A nanobody against a Roadblock/LAMTOR2 domain protein

The surface covered by this nanobody consisted of a helical face, a neighbouring beta strand and the loop leading into that strand. It belonged to a Roadblock/LAMTOR2 domain-containing protein from Neptuniibacter. All structures and binding outcomes described here were computed, and none was measured in the lab.

Target sequence: MNELLSRVDKPGVIECSCLLKGKEILVTSFTKDYKSYETVGKQAFLYVFQSAVKNHSRHNEAHLHIGDMRLSGFKLKPGLVLVCLSKKDANIMKVRHNMHEFYRMFLQSRVKKSLTT

Starting nanobody: EVKLVESGGGLVQPGGSLRLSCAASGGISDFVIMGWYRQTPGKQRDLVADITSSGKTRYGDSVKGRFTISRDNTKNTVYLQMNSLKPEDTAVYYCARFDIYVGGRVIEANLYWGQGTQVTVSS

Predicted structure:
């Protein structure tokens, strides 16, 4: 498991996560049981954020509801998205807090440079 | 309440054609994206094709040039025309619908799946 993702993953809040660069997964904590959600997220968040841009939206956060699960995406920078999986009944404010804390760490720790190589 | 019903699957020989349809009911959103994913046993669902409410299309690399997605003018039904079918296209094909809501600060979306229709390409 990548140490970077352990900073956002929290059982009962964020079950697993990945970093998506374009259509490529850079790092992931998605296990076999959740892999289908990773595949959906890879395709969906590129598309969802593209649709928002076409409507002159500057949204950097999206939530996709699938059955009893939620995929949450946060655009860290153009072309780089944090994707998190949570149960639908998990506290969304805690989910968003963890994602926003990850973003703050991304900006502060220069993790942004290492992910962009 | 969104409900998706796929039809048109079946058995076809290599090089043959099939036309899938997906009828949708319900749902109101700012944007609707509908399309098809496919899945073989033990594997993930992969994007085959989708189409936006404005008619913009996308295709998976393995089906470009062979498959065509379209929608009728009511936006309640999408079609997948599958030509030059290969044994590798054998899968359960699932209709998918994304209802996208662009809010003030966040985007919300719902993903709905159909029940699936079997496509088998075999001699």
């Amino acid at each position: 498991m990548n140490e970077l993702l352990s900073r956002v993953d929290k059982p009962g809040v964020i079950e697993c996560s990945c970093l998506l660069k374009g259509k490529e997964i850079l790092v992931t904590s998605f296990t076999k049981d959740y892999k289908s959600y990773e595949t959906v997220g890879k395709q969906a968040f590129l598309y969802v954020f593209q649709s928002a841009v076409k409507n002159h939206s500057r949204h950097n956060e999206a939530h996709l509801h699938i059955g009893d699960m939620r995929l949450s995406g946060f655009k860290l920078k153009p072309g780089l998205v944090l994707v998190c999986l949570s149960k639908k009944d998990a506290n969304i404010m805690k989910v968003r807090h963890n994602m926003h804390e990850f973003y703050r760490m991304f900006l502060q720790s220069r993790v942004k440079k290492s992910l962009t190589t | 309440e969104v409900k998706l019903v796929e039809s048109g699957g079946g058995l076809v020989q290599p090089g043959g054609s099939l036309r899938l349809s997906c009828a949708a009911s319900g749902g109101i959103s700012d944007f609707v994206i509908m399309g098809w994913y496919r899945q073989t046993p033990g594997k993930q669902r992969d994007l085959v094709a989708d189409i936006t409410s404005s008619g913009k299309t996308r295709y998976g690399d393995s089906v470009k040039g062979r498959f065509t997605i379209s929608r009728d003018n009511t936006k309640n039904t999408v079609y997948l025309q599958m030509n030059s079918l290969k044994p590798e296209d054998t899968a359960v094909y699932y209709c998918a619908r994304f209802d996208i809501y662009v809010g003030g600060r966040v985007i919300e979306a719902n993903l709905y799946w159909g029940q699936g229709t079997q496509v088998t390409v075999s001699s």

Numbering runs sequentially along each chain and follows no antibody scheme. In the starting model, the binder's CDR3 lay along the target strand, where binder I107, A109 and L111 made backbone hydrogen bonds with the stretch from target E61 to H65. CDR1 and CDR2 gathered around target Y47 on the helical face, and framework residues met target K35, S36, T39 and Q43.

The first trial made the mutation R105S in CDR3, where the arginine only grazed target H59 and E61. Against the target, the variant was predicted to perform on par with the starting design. The serine still brushed target H59, and the long charged side chain had apparently contributed little. The mutation was not kept.

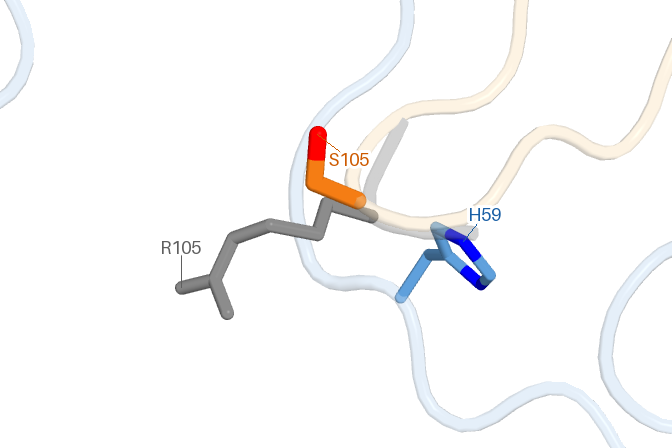
R105S beside target H59, with the old side chain in gray, the new one in orange and target residues in blue. Each close-up shows one of several predicted models, with close polar atoms joined by dashes; the discussion ignores those that don't recur across predictions.

The second trial combined F31Q in CDR1, R58L in CDR2, and E108H and A109T in CDR3. Binder F31 had rested on target N55, and binder R58 on target Y47. Binder E108 and A109 had both engaged target H63 and H65, with the alanine also touching target L64. The predicted effect on binding was a large reduction. The model could not place this binder reliably, so no single mutation could be blamed, and all were dropped.

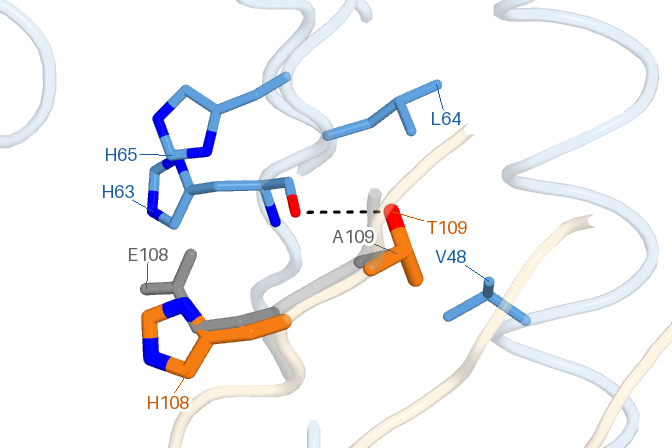
A109T and E108H with target V48, H63, L64 and H65.

The third trial tested A109H alone, replacing the alanine that paired with the target strand and touched target L64. For this variant, predicted affinity declined sharply. Again no trustworthy pose emerged. A rigid, polar ring may have been a poor match for the nonpolar surroundings of target L64, and the alanine stayed.

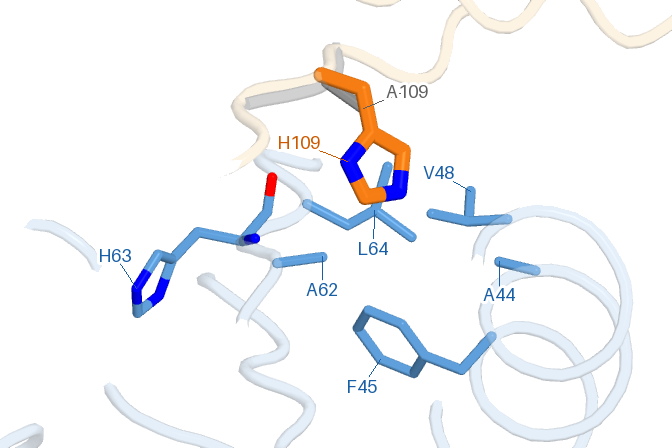
A109H with target A44, F45, V48 and L64.

The fourth trial replaced the same alanine, next to target L64, through A109M. With methionine in place, the binder was predicted to outperform the starting design, and it became the best design so far. Binder M109 kept the backbone bonds to target H63 and H65 and touched target A44, F45 and V48 as well as L64. Its flexible, nonpolar chain probably filled space between helix and strand that alanine had left open. Elsewhere, binder R58 gained a hydrogen bond to target Q43, and binder R45 replaced binder Q44 in bonding to target S36.

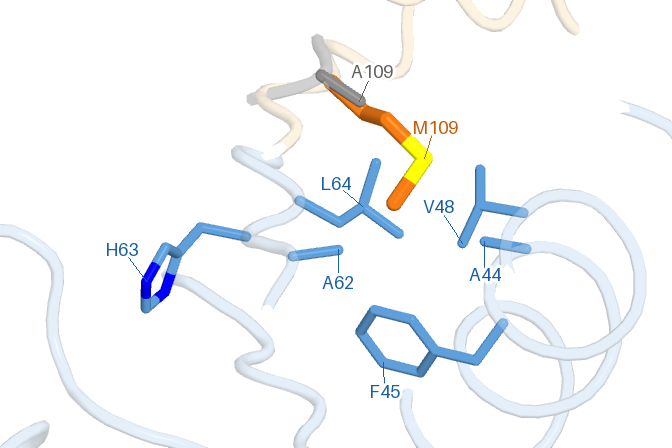
A109M with target A44, F45, V48 and L64.

The fifth trial made K56R in CDR2, at a lysine that now had no stable contact with the target. If the binder carried this mutation, the complex was expected to form about as readily as with the best design so far. The arginine only skimmed target S51, so this exchange of positive side chains probably had little to act on. It was set aside.

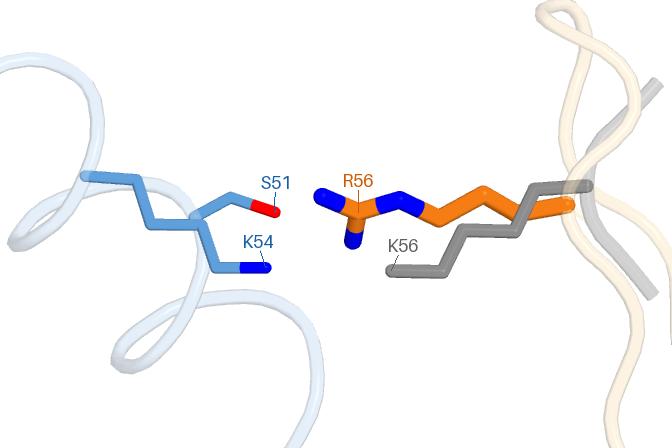
K56R with target S51 and K54.

The sixth trial, F98G, removed a CDR3 ring that lay against target A44 and L64. The prediction read as a probable loss in affinity. Glycine made no lasting contact, and although binder W113 now reached target I66, removing the side chain likely left a hydrophobic patch poorly covered. The phenylalanine was retained.

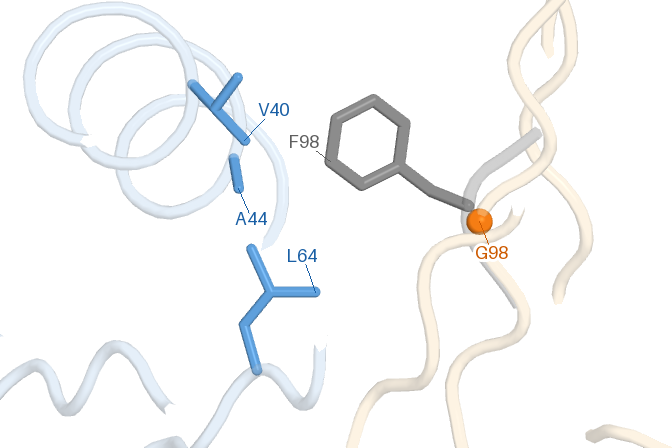
F98G with target V40, A44 and L64.

The seventh trial, M109Y, exchanged the methionine lodged among target A44, F45, V48 and L64. In the model, this variant performed far worse than the best design so far. Tyrosine kept the strand pairing and hydrogen bonded to the backbone of target A44, but no longer touched target F45. Binder L111 and W113 also came off target V40, and binder R45 lost its bond to target S36. The stiff, bulky ring seemed to fit only at the expense of neighbouring contacts, and methionine remained.

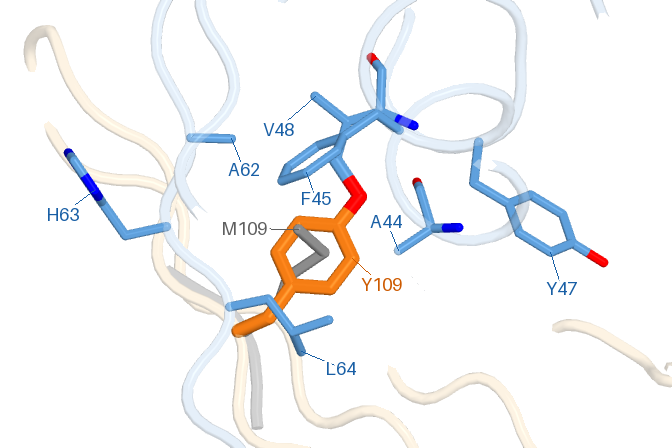
M109Y with target A44, F45, V48 and L64.

The eighth trial brought together I33V in CDR1, K56R in CDR2, and F98L and V102Y in CDR3. Binder I33 had touched target Y47, binder F98 target A44 and L64, and binder V102 target H56, while the lysine had no regular partner. The computed effect, judged against the best design so far, was an improvement, and all four were carried forward. Binder V33 still met target Y47, binder L98 still covered target A44, and binder R56 stayed free. Binder Y102 and G104 made backbone hydrogen bonds to target H59, replacing one from binder G103. K56R alone had been neutral, but the gain could not be assigned to any one mutation.

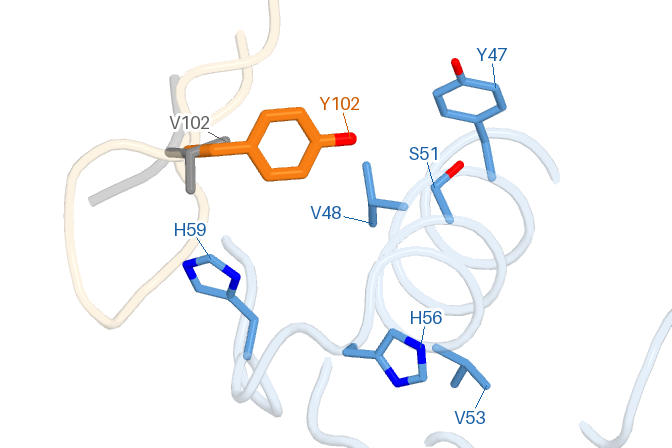
V102Y with target S51, V53, H56 and H59.

The ninth trial, T52S, trimmed a CDR2 threonine that leaned on target Y47. Predicted affinity held steady. Serine touched the same ring, which suggested that the threonine's methyl group was dispensable. The mutation was not adopted.

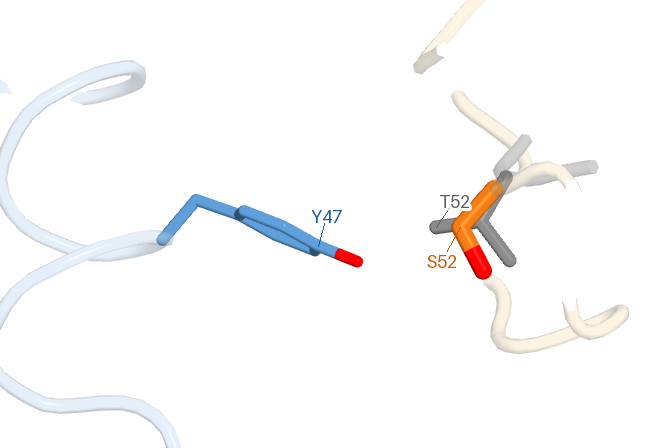
T52S with target Y47.

The tenth trial made I107Y in CDR3, where isoleucine sat against target V48, H59 and A62 while its backbone paired with target E61 and H63. With tyrosine in place, the binder was predicted to underperform the best design so far. Yet the pairing survived, and the tyrosine added contacts with target F49 and A52 and hydrogen bonds to target S57 and the backbone of target H59. These contacts did not explain the loss, though accommodating a larger, more polar side chain may have carried a cost. Isoleucine was kept.

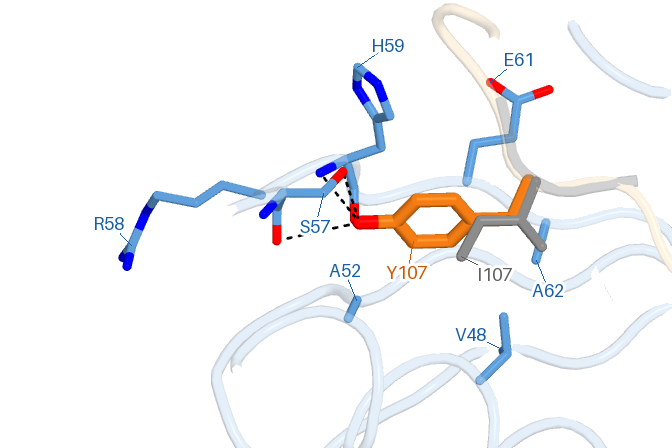
I107Y with target V48, A52, S57, H59 and A62.

The eleventh trial, R58Y, replaced a CDR2 arginine that hydrogen bonded to the side chain and backbone of target Q43. Given this mutation, the complex was expected to form about as readily as before. Tyrosine lay against target Q43, binder Y37 lost touch with that glutamine, and binder D50 gained a hydrogen bond to it. The exchanges plausibly cancelled out, and the arginine stayed.

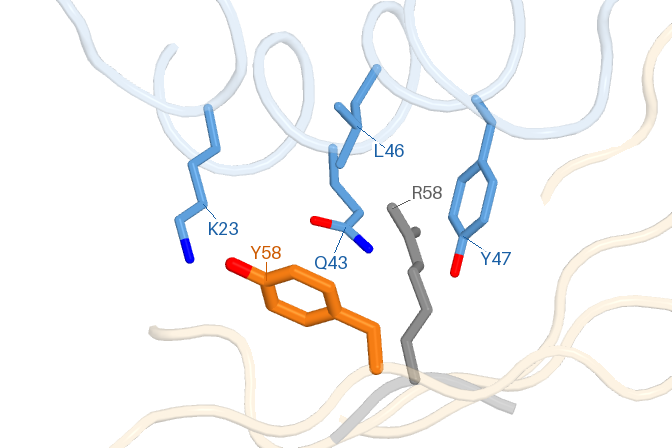
R58Y with target K23, Q43, L46 and Y47.

The twelfth trial made F31E in CDR1, where the phenylalanine by then had no consistent target contact. The prediction pointed to a probable gain in affinity, and the variant became the best design so far. Glutamate rested against target Y47 and hydrogen bonded to it, while binder Y102 gained contact with target H56. A carboxylate can accept a hydrogen bond from a tyrosine hydroxyl, so the mutation likely gave an idle position a specific partner.

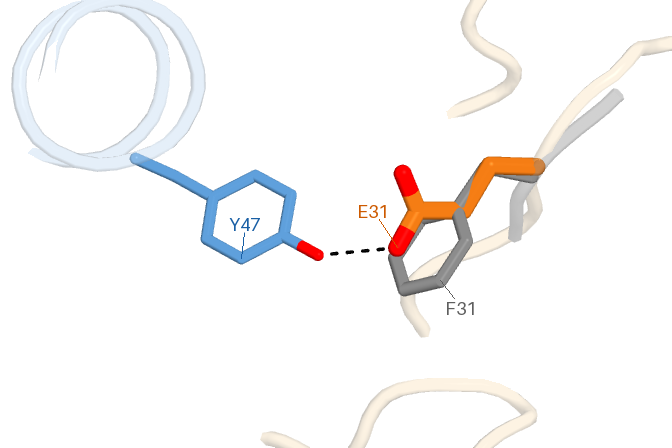
F31E with target Y47.

The thirteenth trial, V106I, enlarged a CDR3 valine lying across target E61 and H63. The modelled variant performed on par with the best design so far. Isoleucine touched only target E61, and binder Y102 lost its contacts with target H56 and H59, apparently at little cost. The extra carbon offered no evident benefit and was not kept.

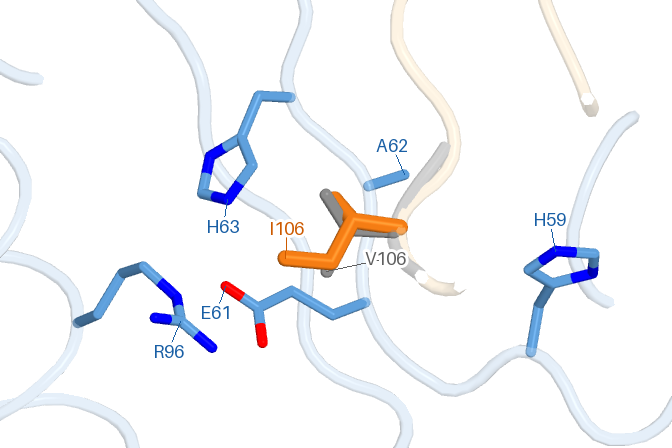
V106I with target H59, E61 and H63.

The fourteenth trial, E108N, changed a CDR3 glutamate that hydrogen bonded to target H65. The predicted effect on binding was neutral. Asparagine made only glancing contact with target H63 and H65, while binder M109 gained a backbone bond to target H65 and binder Y102 left target H56. The glutamate's bond seemed inessential, but with no gain the design stayed as it was.

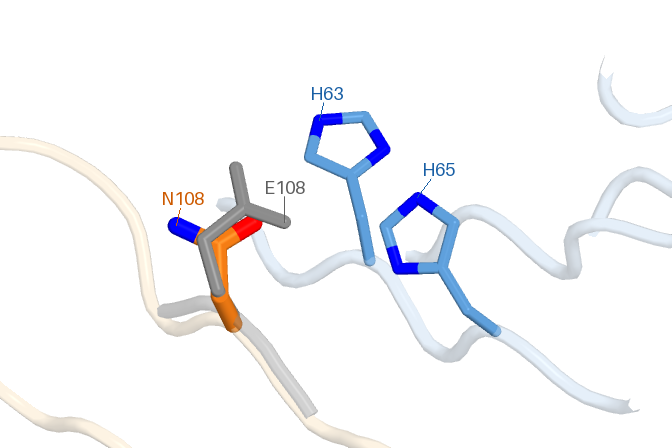
E108N with target H63 and H65.

The fifteenth trial made V33E in CDR1, at the valine resting on target Y47. For this variant, computed affinity declined. Glutamate still touched that ring, and binder Q44 gained a hydrogen bond to target S36, so the contacts gave no clear cause. Partly burying a charge where valine or isoleucine had sat may have been costly. Valine was retained.

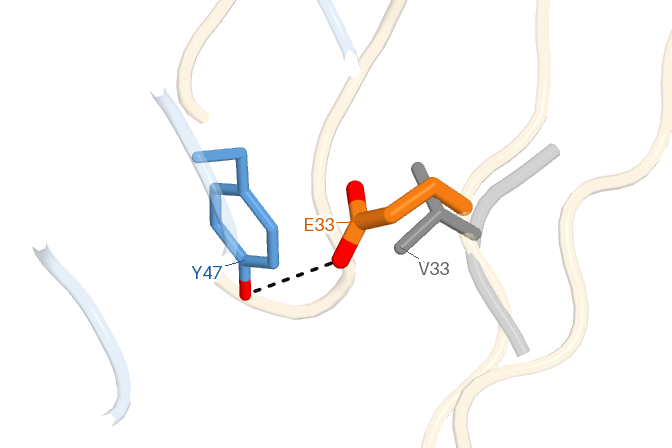
V33E with target Y47.

The sixteenth trial, G104N, added a side chain to a CDR3 glycine whose backbone bonded to target H59. With asparagine in place, the binder was predicted to match the best design so far. The new residue scarcely reached target H59, and binder Y102 also lost its bond there, but binder G103 formed one. The loop seemed able to hold this histidine in more than one way, and the mutation was not taken up.

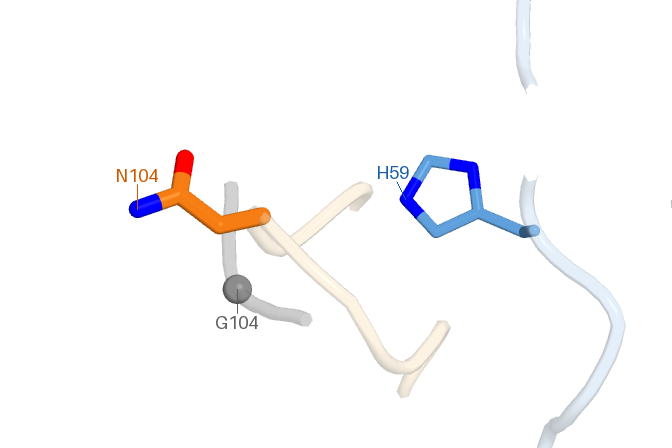
G104N with target H59.

The best design overall came from the twelfth trial and carried F31E, I33V, K56R, F98L, V102Y and A109M. It was predicted to bind far better than the starting nanobody, and its interface was modelled with confidence.

Final nanobody: EVKLVESGGGLVQPGGSLRLSCAASGGISDEVVMGWYRQTPGKQRDLVADITSSGRTRYGDSVKGRFTISRDNTKNTVYLQMNSLKPEDTAVYYCARLDIYYGGRVIEMNLYWGQGTQVTVSS

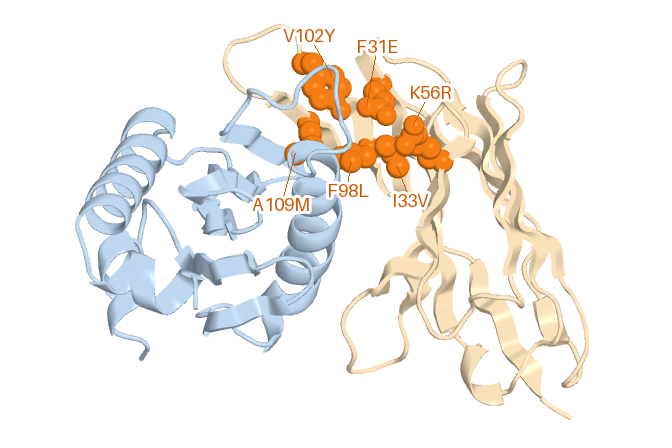
The whole final complex, with the target in pale blue, the binder in pale orange and side chains that differ from the start as orange spheres.

Against this target, the predictions favored a CDR3 that paired with the target strand through the backbones of binder residues 107, 109 and 111, with nonpolar side chains reaching toward the helix. Methionine did best at binder position 109, where histidine and tyrosine fared very poorly, and isoleucine beat tyrosine at position 107 despite touching less of the target. Binder position 98 appeared to need a hydrophobic side chain, such as leucine or phenylalanine, over target A44.

Around target Y47, the predictions favored a hydrogen-bonding glutamate at binder position 31 and an aliphatic residue at position 33. Binder positions 52, 56, 58, 104, 105, 106 and 108 tolerated the single mutations tried without gaining from them. The changes to avoid, by these predictions, were polar rings between the target's helix and strand, glycine at binder position 98 and a negative charge at binder position 33.